The target is the flagellar assembly factor FliW from Bacillales.

Target sequence: MNLQTKFHGEVEINEERVIHFNTGIPGFIDEKKFCILPIEETPLFVLQSVKSAETAFILTEPFSFFTDYEFDLPEEVTETLSISSDKDVAVFAILTVQEPFEKTTANLQAPVVINQKEKQGKQVILNGTSYTTKHPLITKEGK

Starting nanobody, numbered sequentially along its chain: QVQLQESGGGLVQAGGSLRLSCAASGNISSDFYMGWYRQAPGKEREFVAAIVLGVATFYADSVKGRFTISRDNAKNTVYLQMNSLKPEDTAVYYCASRSKKYWGQGTQVTVSS

Backbone model:
Amino acid sequence: MNLQTKFHGEVEINEERVIHFNTGIPGFIDEKKFCILPIEETPLFVLQSVKSAETAFILTEPFSFFTDYEFDLPEEVTETLSISSDKDVAVFAILTVQEPFEKTTANLQAPVVINQKEKQGKQVILNGTSYTTKHPLITKEGK
Amino acid sequence: QVQLQESGGGLVQAGGSLRLSCAASGNISSDFYMGWYRQAPGKEREFVAAIVLGVATFYADSVKGRFTISRDNAKNTVYLQMNSLKPEDTAVYYCASRSKKYWGQGTQVTVSS
């Protein structure tokens, strides 16, 4: 299929790469289909709406930046995403990109969780943790 | 459609500096990723530096601290400031758009010992 994107122009993707967000994303409830486009040479990705070229989110894999990041998925999320094995799960954090980039924050309170096998995703709001929506992505000790 | 043109290459002594320019024309909206790559004779093309989302910069380990990528949005131009040049930096330098559809023709950088 041909996909109009915010950052990659027009791209051709296999329909098997479409990830279904059956409840959308908070603030974008009518956006049910996304794909993840890598930004090569960087640890960044774009979560791109299939329907709307201007609807896109900058993602990173949070474990690379926050080595102590961990959480339990609620059972209802595990069931909704049809997760049968943790090896099928991908976790991303949405970034709020700032200028300069060193001020960029990651939303660790609401990760995007994807079953890569079943191609289902959800932005999951974590309760009962100290994580926030604006964790600094880059910290430089002594500076 | 984006057209890319590199300039600023040349011959320089080791320890010297050069500033490369990559002028982009046409529809620049796909330039959220602008990168520099290089290819030495007999070697594969390798990543040098990128600026993404207009603000985030990334560098190959071999050039960190010596090279700086920057961008002038008003001129649709990306720069590569190359300091403390070494003979190993000798290569044809290419500017690329992230879509991999658009490459410049290259500019030769030669660093003499």

All structures and outcomes here are computational predictions, untested by experiment.

## Mutant 1

What does S99N do in the nanobody's CDR3?

It is predicted to boost binding. Ser99 has no stable partner, whereas Asn99 lies against target His8 and Glu40 and hydrogen-bonds to the backbone of Pro38 and Glu40. The longer amide probably anchors the loop. Binder Tyr37 also gains a hydrogen bond to target Glu41, and binder Lys100 moves its salt bridge from Glu40 to Glu41. This mutant becomes the current lead.

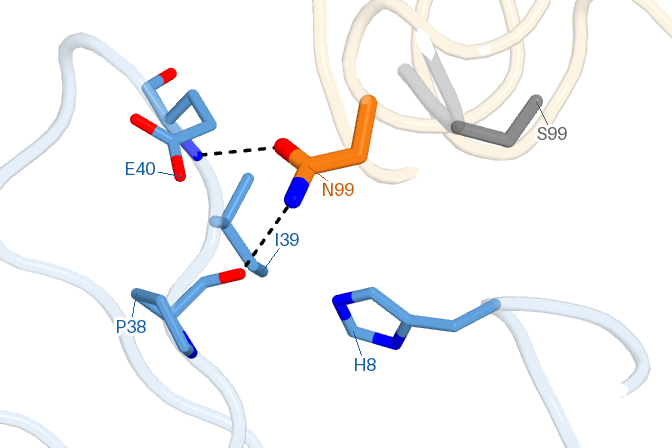
S99N, with the old side chain in gray, the new one in orange and target His8, Pro38, Ile39 and Glu40 in blue. These views use one predicted model apiece and draw its polar contacts as dashes; the discussion ignores those that don't recur across predictions.

## Mutant 2

How does Y33I/K100R compare with the current lead?

Predicted binding is essentially unchanged, so neither substitution is kept. In CDR1, Tyr33 touches target Ile39 and Glu40, while Ile33 touches Phe7, His8 and Ile39. Arg100 adds a salt bridge to target Glu40. Binder Phe32, however, loses target His8 and Ile39, so gains and losses may cancel.

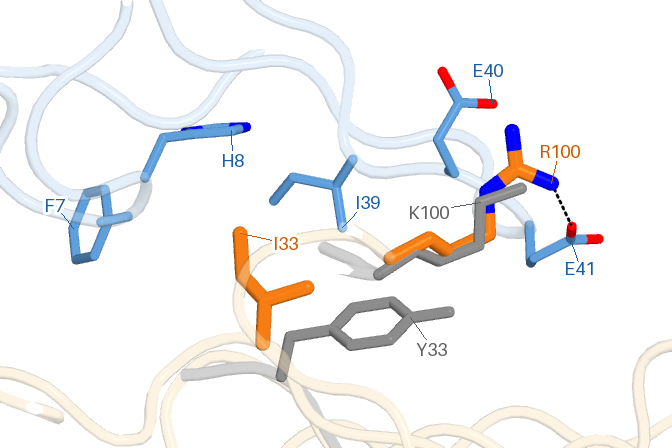
Y33I/K100R beside target Phe7, His8, Ile39, Glu40 and Glu41.

## Mutant 3

What happens with V55F/K100R?

The prediction hardly moves, and the current lead stays. In CDR2, Phe55 extends valine's contacts with target Glu99 and Phe101 to Val97 and Gln98, and Arg100 again bridges Glu40 and Glu41. The contacts do not explain why this brings no gain.

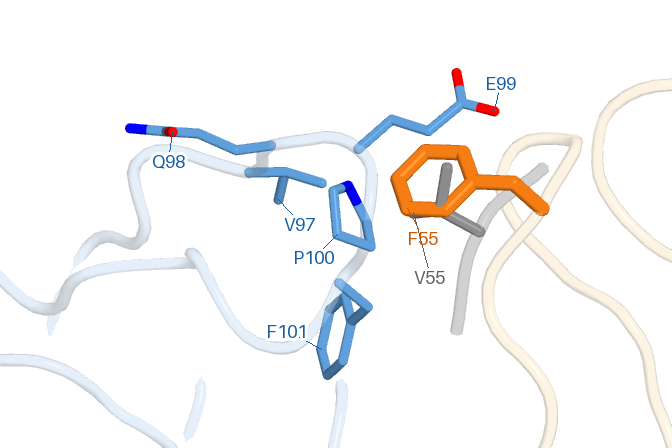
V55F beside the target loop from Val97 to Phe101.

## Mutant 4

What is the effect of F58L/K100L?

This is a far poorer predicted binder and is set aside. No reliable pose emerges. The mutant removes both the CDR2 ring that rests on target Thr42, Pro43 and Leu44 and the charge that pairs with Glu41. Either loss could be responsible.

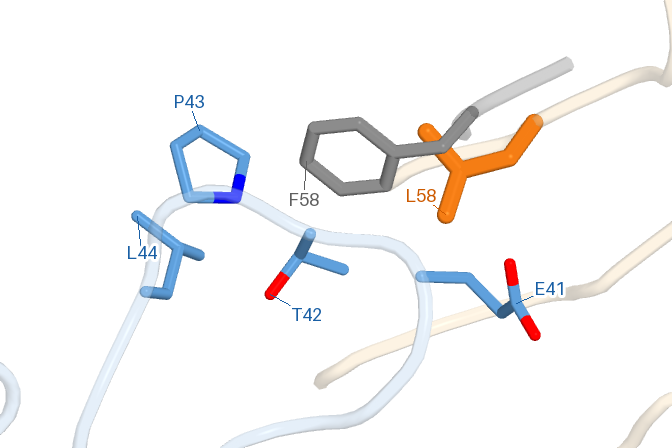
F58L with target Glu41, Thr42, Pro43 and Leu44.

## Mutant 5

How do Y33I/V55F fare together?

The pair is predicted to boost binding and becomes the current lead. Ile33 trades target Glu40 for Phe7 and His8 while keeping Ile39, and Phe55 spreads over Val97, Gln98, Glu99 and Phe101. Binder Leu53 also reaches target Val97, and binder Lys101 hydrogen-bonds to the backbone of Glu10. Neither substitution helped alongside K100R, so the gain may require better nonpolar packing in both places.

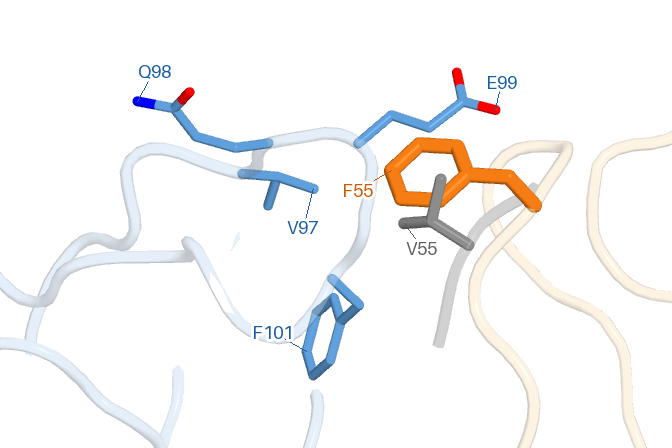
V55F with target Val97, Gln98, Glu99 and Phe101.

## Mutant 6

What follows from I33L/L53V?

Predicted binding diminishes sharply, and both substitutions are dropped. Leu33 touches the same target residues as Ile33. In CDR2, the shorter Val53 keeps target Phe7 and Ile58 but loses Val97, and binder Phe55 loses target Phe101. These modest changes hardly account for the drop, though leucine's different branching may fit less well at position 33.

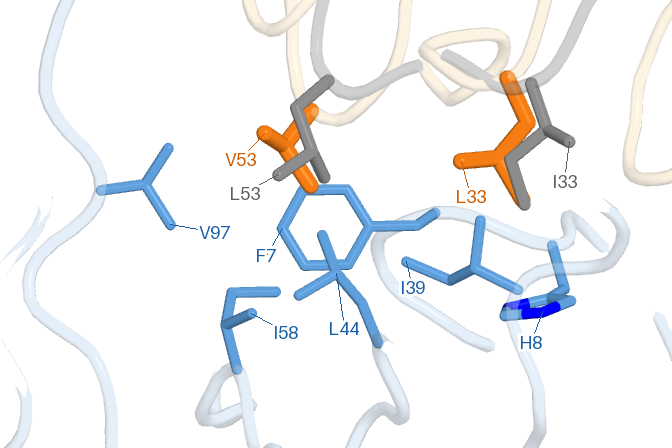
I33L/L53V among target Phe7, His8, Ile39, Leu44, Ile58 and Val97.

## Mutant 7

Where does F55T/K101Y stand?

It is a much poorer predicted binder, so the current lead holds. Thr55 replaces the ring's broad packing with hydrogen bonds to target Glu99 and the backbone of Gln98 and Phe101. In CDR3, Tyr101 loses lysine's bond to target Glu10 and finds no lasting partner, and binder Tyr37 lets go of Glu41. The new hydrogen bonds apparently cannot offset these combined losses.

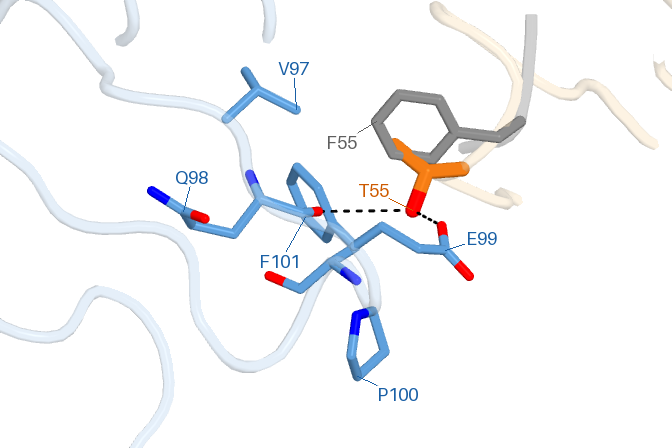
F55T against target residues Val97 through Phe101.

## Mutant 8

What does F58L/K101R do?

It is predicted to diminish binding greatly and is discarded. The nanobody shifts on FliW, with Leu58 leaving target Thr42, Pro43 and Leu44 and touching only Phe101 and Glu102. Arg101 keeps the positive charge but loses the bond to target Glu10. The two residues may help hold the pose, though their roles cannot be separated here.

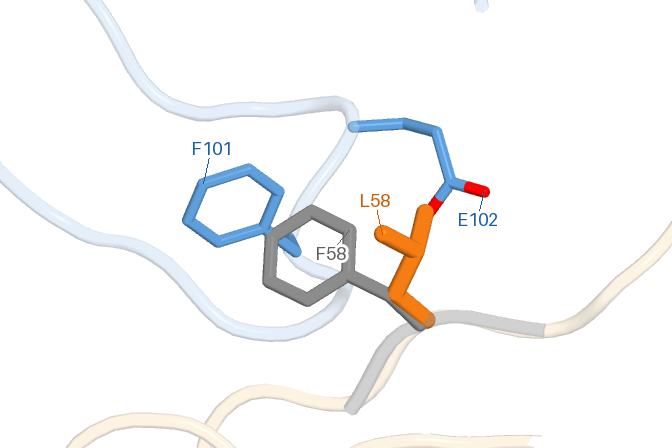
F58L near target Phe101 and Glu102, with the old binder laid onto the new pose.

## Mutant 9

What about K100R alone?

Predicted binding stays level, and Lys100 is retained. Arginine forms salt bridges with target Glu40 and Glu41, where lysine bridges only Glu41. An extra ion pair may be worth little because water competes for the charges.

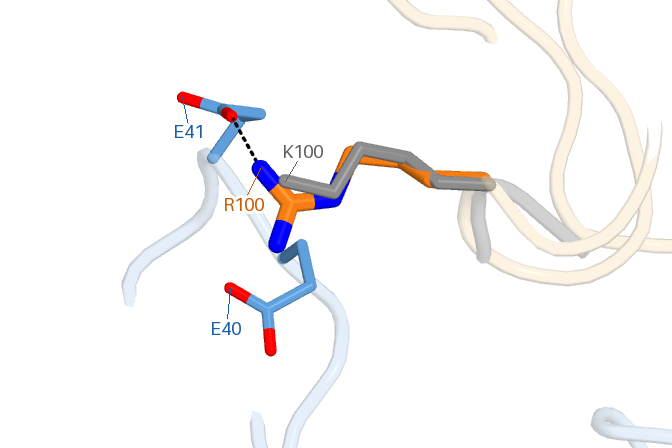
K100R with target Glu40 and Glu41.

## Mutant 10

How does I33V/N99E perform?

A far poorer predicted binder results, and it is not kept. The smaller Val33 loses target Phe7 and His8 and only grazes Ile39. Glu99 in the binder still bonds to the backbone of target Glu40, but loses the Pro38 bond and sits near Glu40's negative charge. Both thinner packing and repulsion are plausible causes.

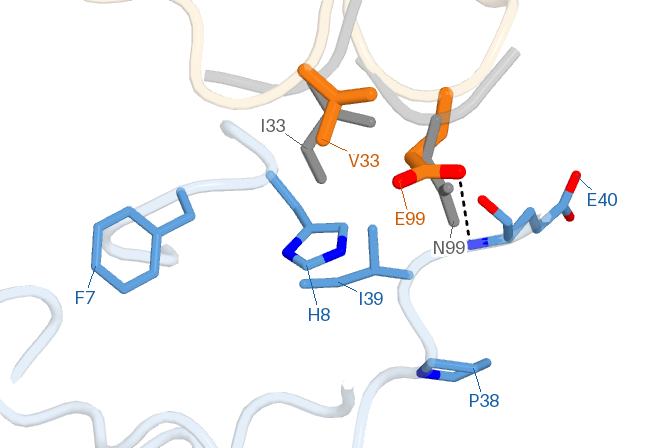
I33V/N99E among target Phe7, His8, Pro38, Ile39 and Glu40.

## Mutant 11

What comes of F32R/F58I?

Predicted binding falls steeply, leaving the current lead in place. The mutant has no dependable pose to inspect. It puts a charge where CDR1's Phe32 meets target Phe7, and removes the ring lying on target Thr42, Pro43, Leu44 and Phe101. Either could disrupt nonpolar packing.

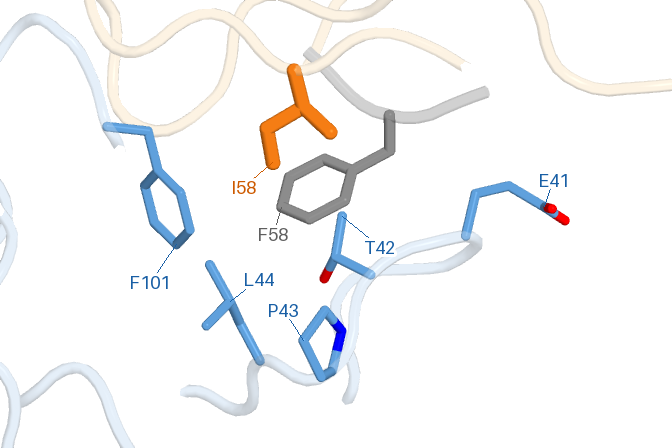
F58I with target Glu41, Thr42, Pro43, Leu44 and Phe101.

## Mutant 12

What does N99L change?

It is predicted to diminish binding severely, so Asn99 stays. Leucine is similar in size and touches target His8 and Ile39, but its side chain cannot hydrogen-bond. The bonds to the Pro38 and Glu40 backbone vanish, as does binder Tyr37's contact with Glu41. Together with the serine and glutamate results, this suggests that the site favors a neutral polar group long enough to reach the backbone.

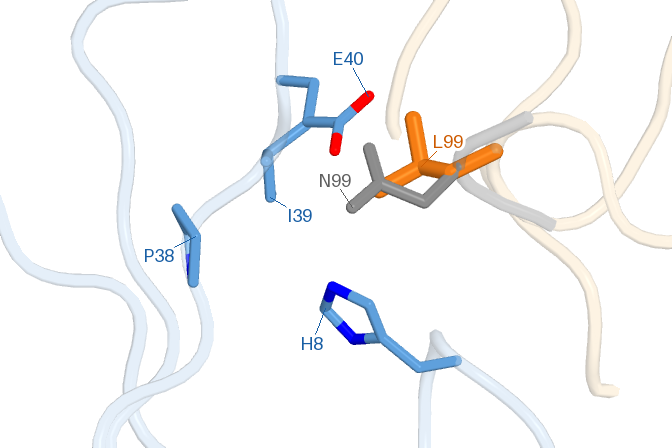
N99L beside target His8, Pro38, Ile39 and Glu40.

## Mutant 13

How does L53V/R98N compare?

It is a better predicted binder and becomes the current lead. In CDR3, Arg98 only brushes target His8, Gly9 and Glu10, whereas Asn98 rests on His8 and hydrogen-bonds to its backbone. Val53 again loses target Val97. Binder Asp31 gains contact with target Lys6 and Phe7, despite nearing the like-charged Glu54. Since L53V also appears in mutant 6, its effect seems to depend on the accompanying substitution.

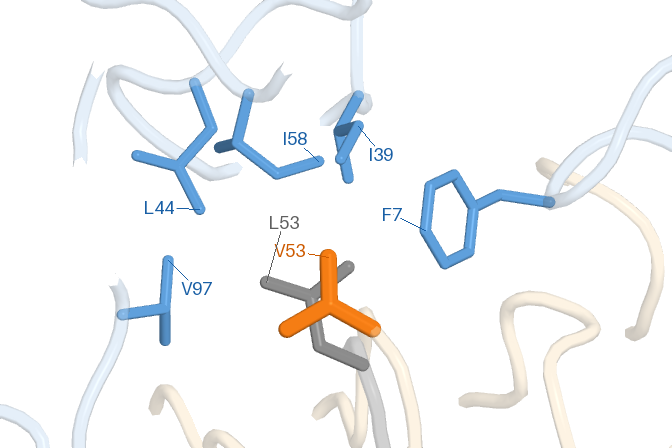
L53V among target Phe7, Ile39, Leu44, Ile58 and Val97.

## Mutant 14

What is the result of F58S/K101E?

The mutant is a far poorer predicted binder and is dropped. No trustworthy pose is found. Serine probably cannot cover the surface under Phe58, and Glu101 reverses the charge of a residue that bonds to the backbone of the acidic target Glu10. Their separate effects are unknown.

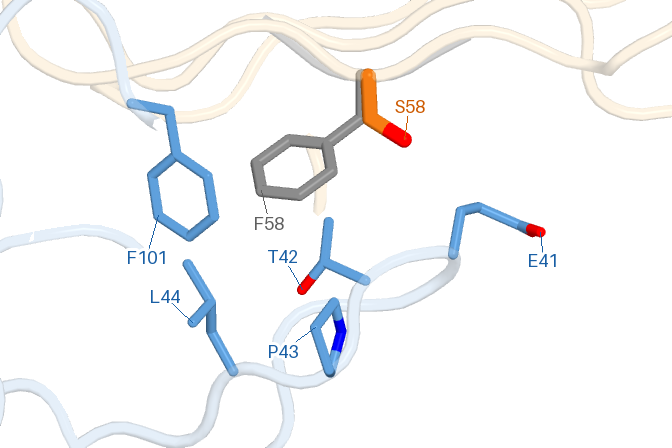
F58S with target Glu41 to Leu44 and Phe101, the mutant laid onto the earlier design's pose.

## Mutant 15

What does N98G do?

It is predicted to diminish binding, so Asn98 remains. Glycine loses the hydrogen bond to target His8 and scarcely touches that residue, while binder Asp31 and Phe32 lose target Lys6. The asparagine side chain likely steadies the nanobody against this loop.

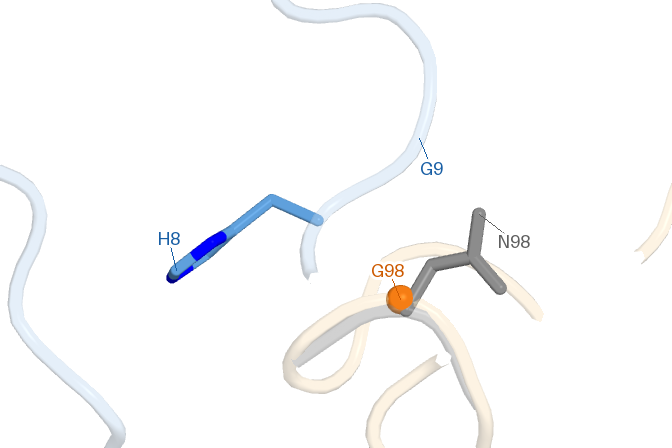
N98G with target His8 and Gly9.

## What FliW favors

The best design is mutant 13, a far better predicted binder than the start, with a confidently modelled interface. It carries Y33I/L53V/V55F/R98N/S99N.

Final sequence: QVQLQESGGGLVQAGGSLRLSCAASGNISSDFIMGWYRQAPGKEREFVAAIVVGFATFYADSVKGRFTISRDNAKNTVYLQMNSLKPEDTAVYYCASNNKKYWGQGTQVTVSS

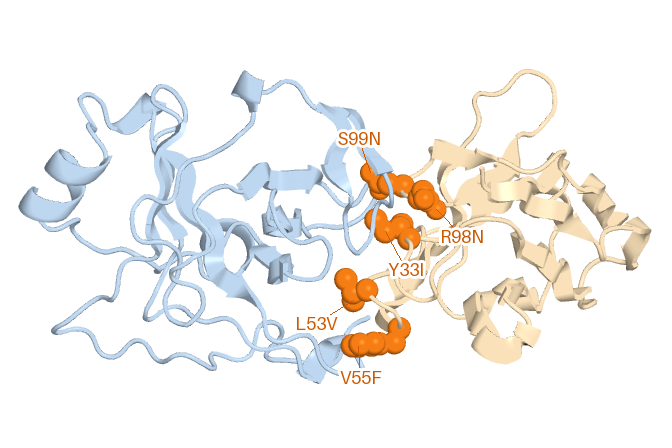
The final complex, with the target in pale blue, the binder in pale orange and side chains that differ from the start as orange spheres.

The predictions favor small amides at binder positions 98 and 99, bonding to the target backbone at His8 and at Pro38 and Glu40. These preferences have the clearest support, since each was tested by a single substitution.

They also favor nonpolar packing: binder Ile33 against target Phe7, His8 and Ile39, with binder Phe32 and Val53 also meeting Phe7. Binder Phe55 covers the target's Val97 to Glu99 loop, and binder Phe58 covers target Thr42 to Leu44 and Phe101. Every mutant lacking Phe58 or Lys101 fares much worse, although each carries a second substitution. Near target Glu40 and Glu41, lysine and arginine serve about equally at binder position 100.

The predictions argue against glycine at binder position 98 and leucine at 99. More tentatively, they disfavor an acid near target Glu40, leucine or valine at position 33, and giving up the aromatic rings or the bond from Lys101 to target Glu10.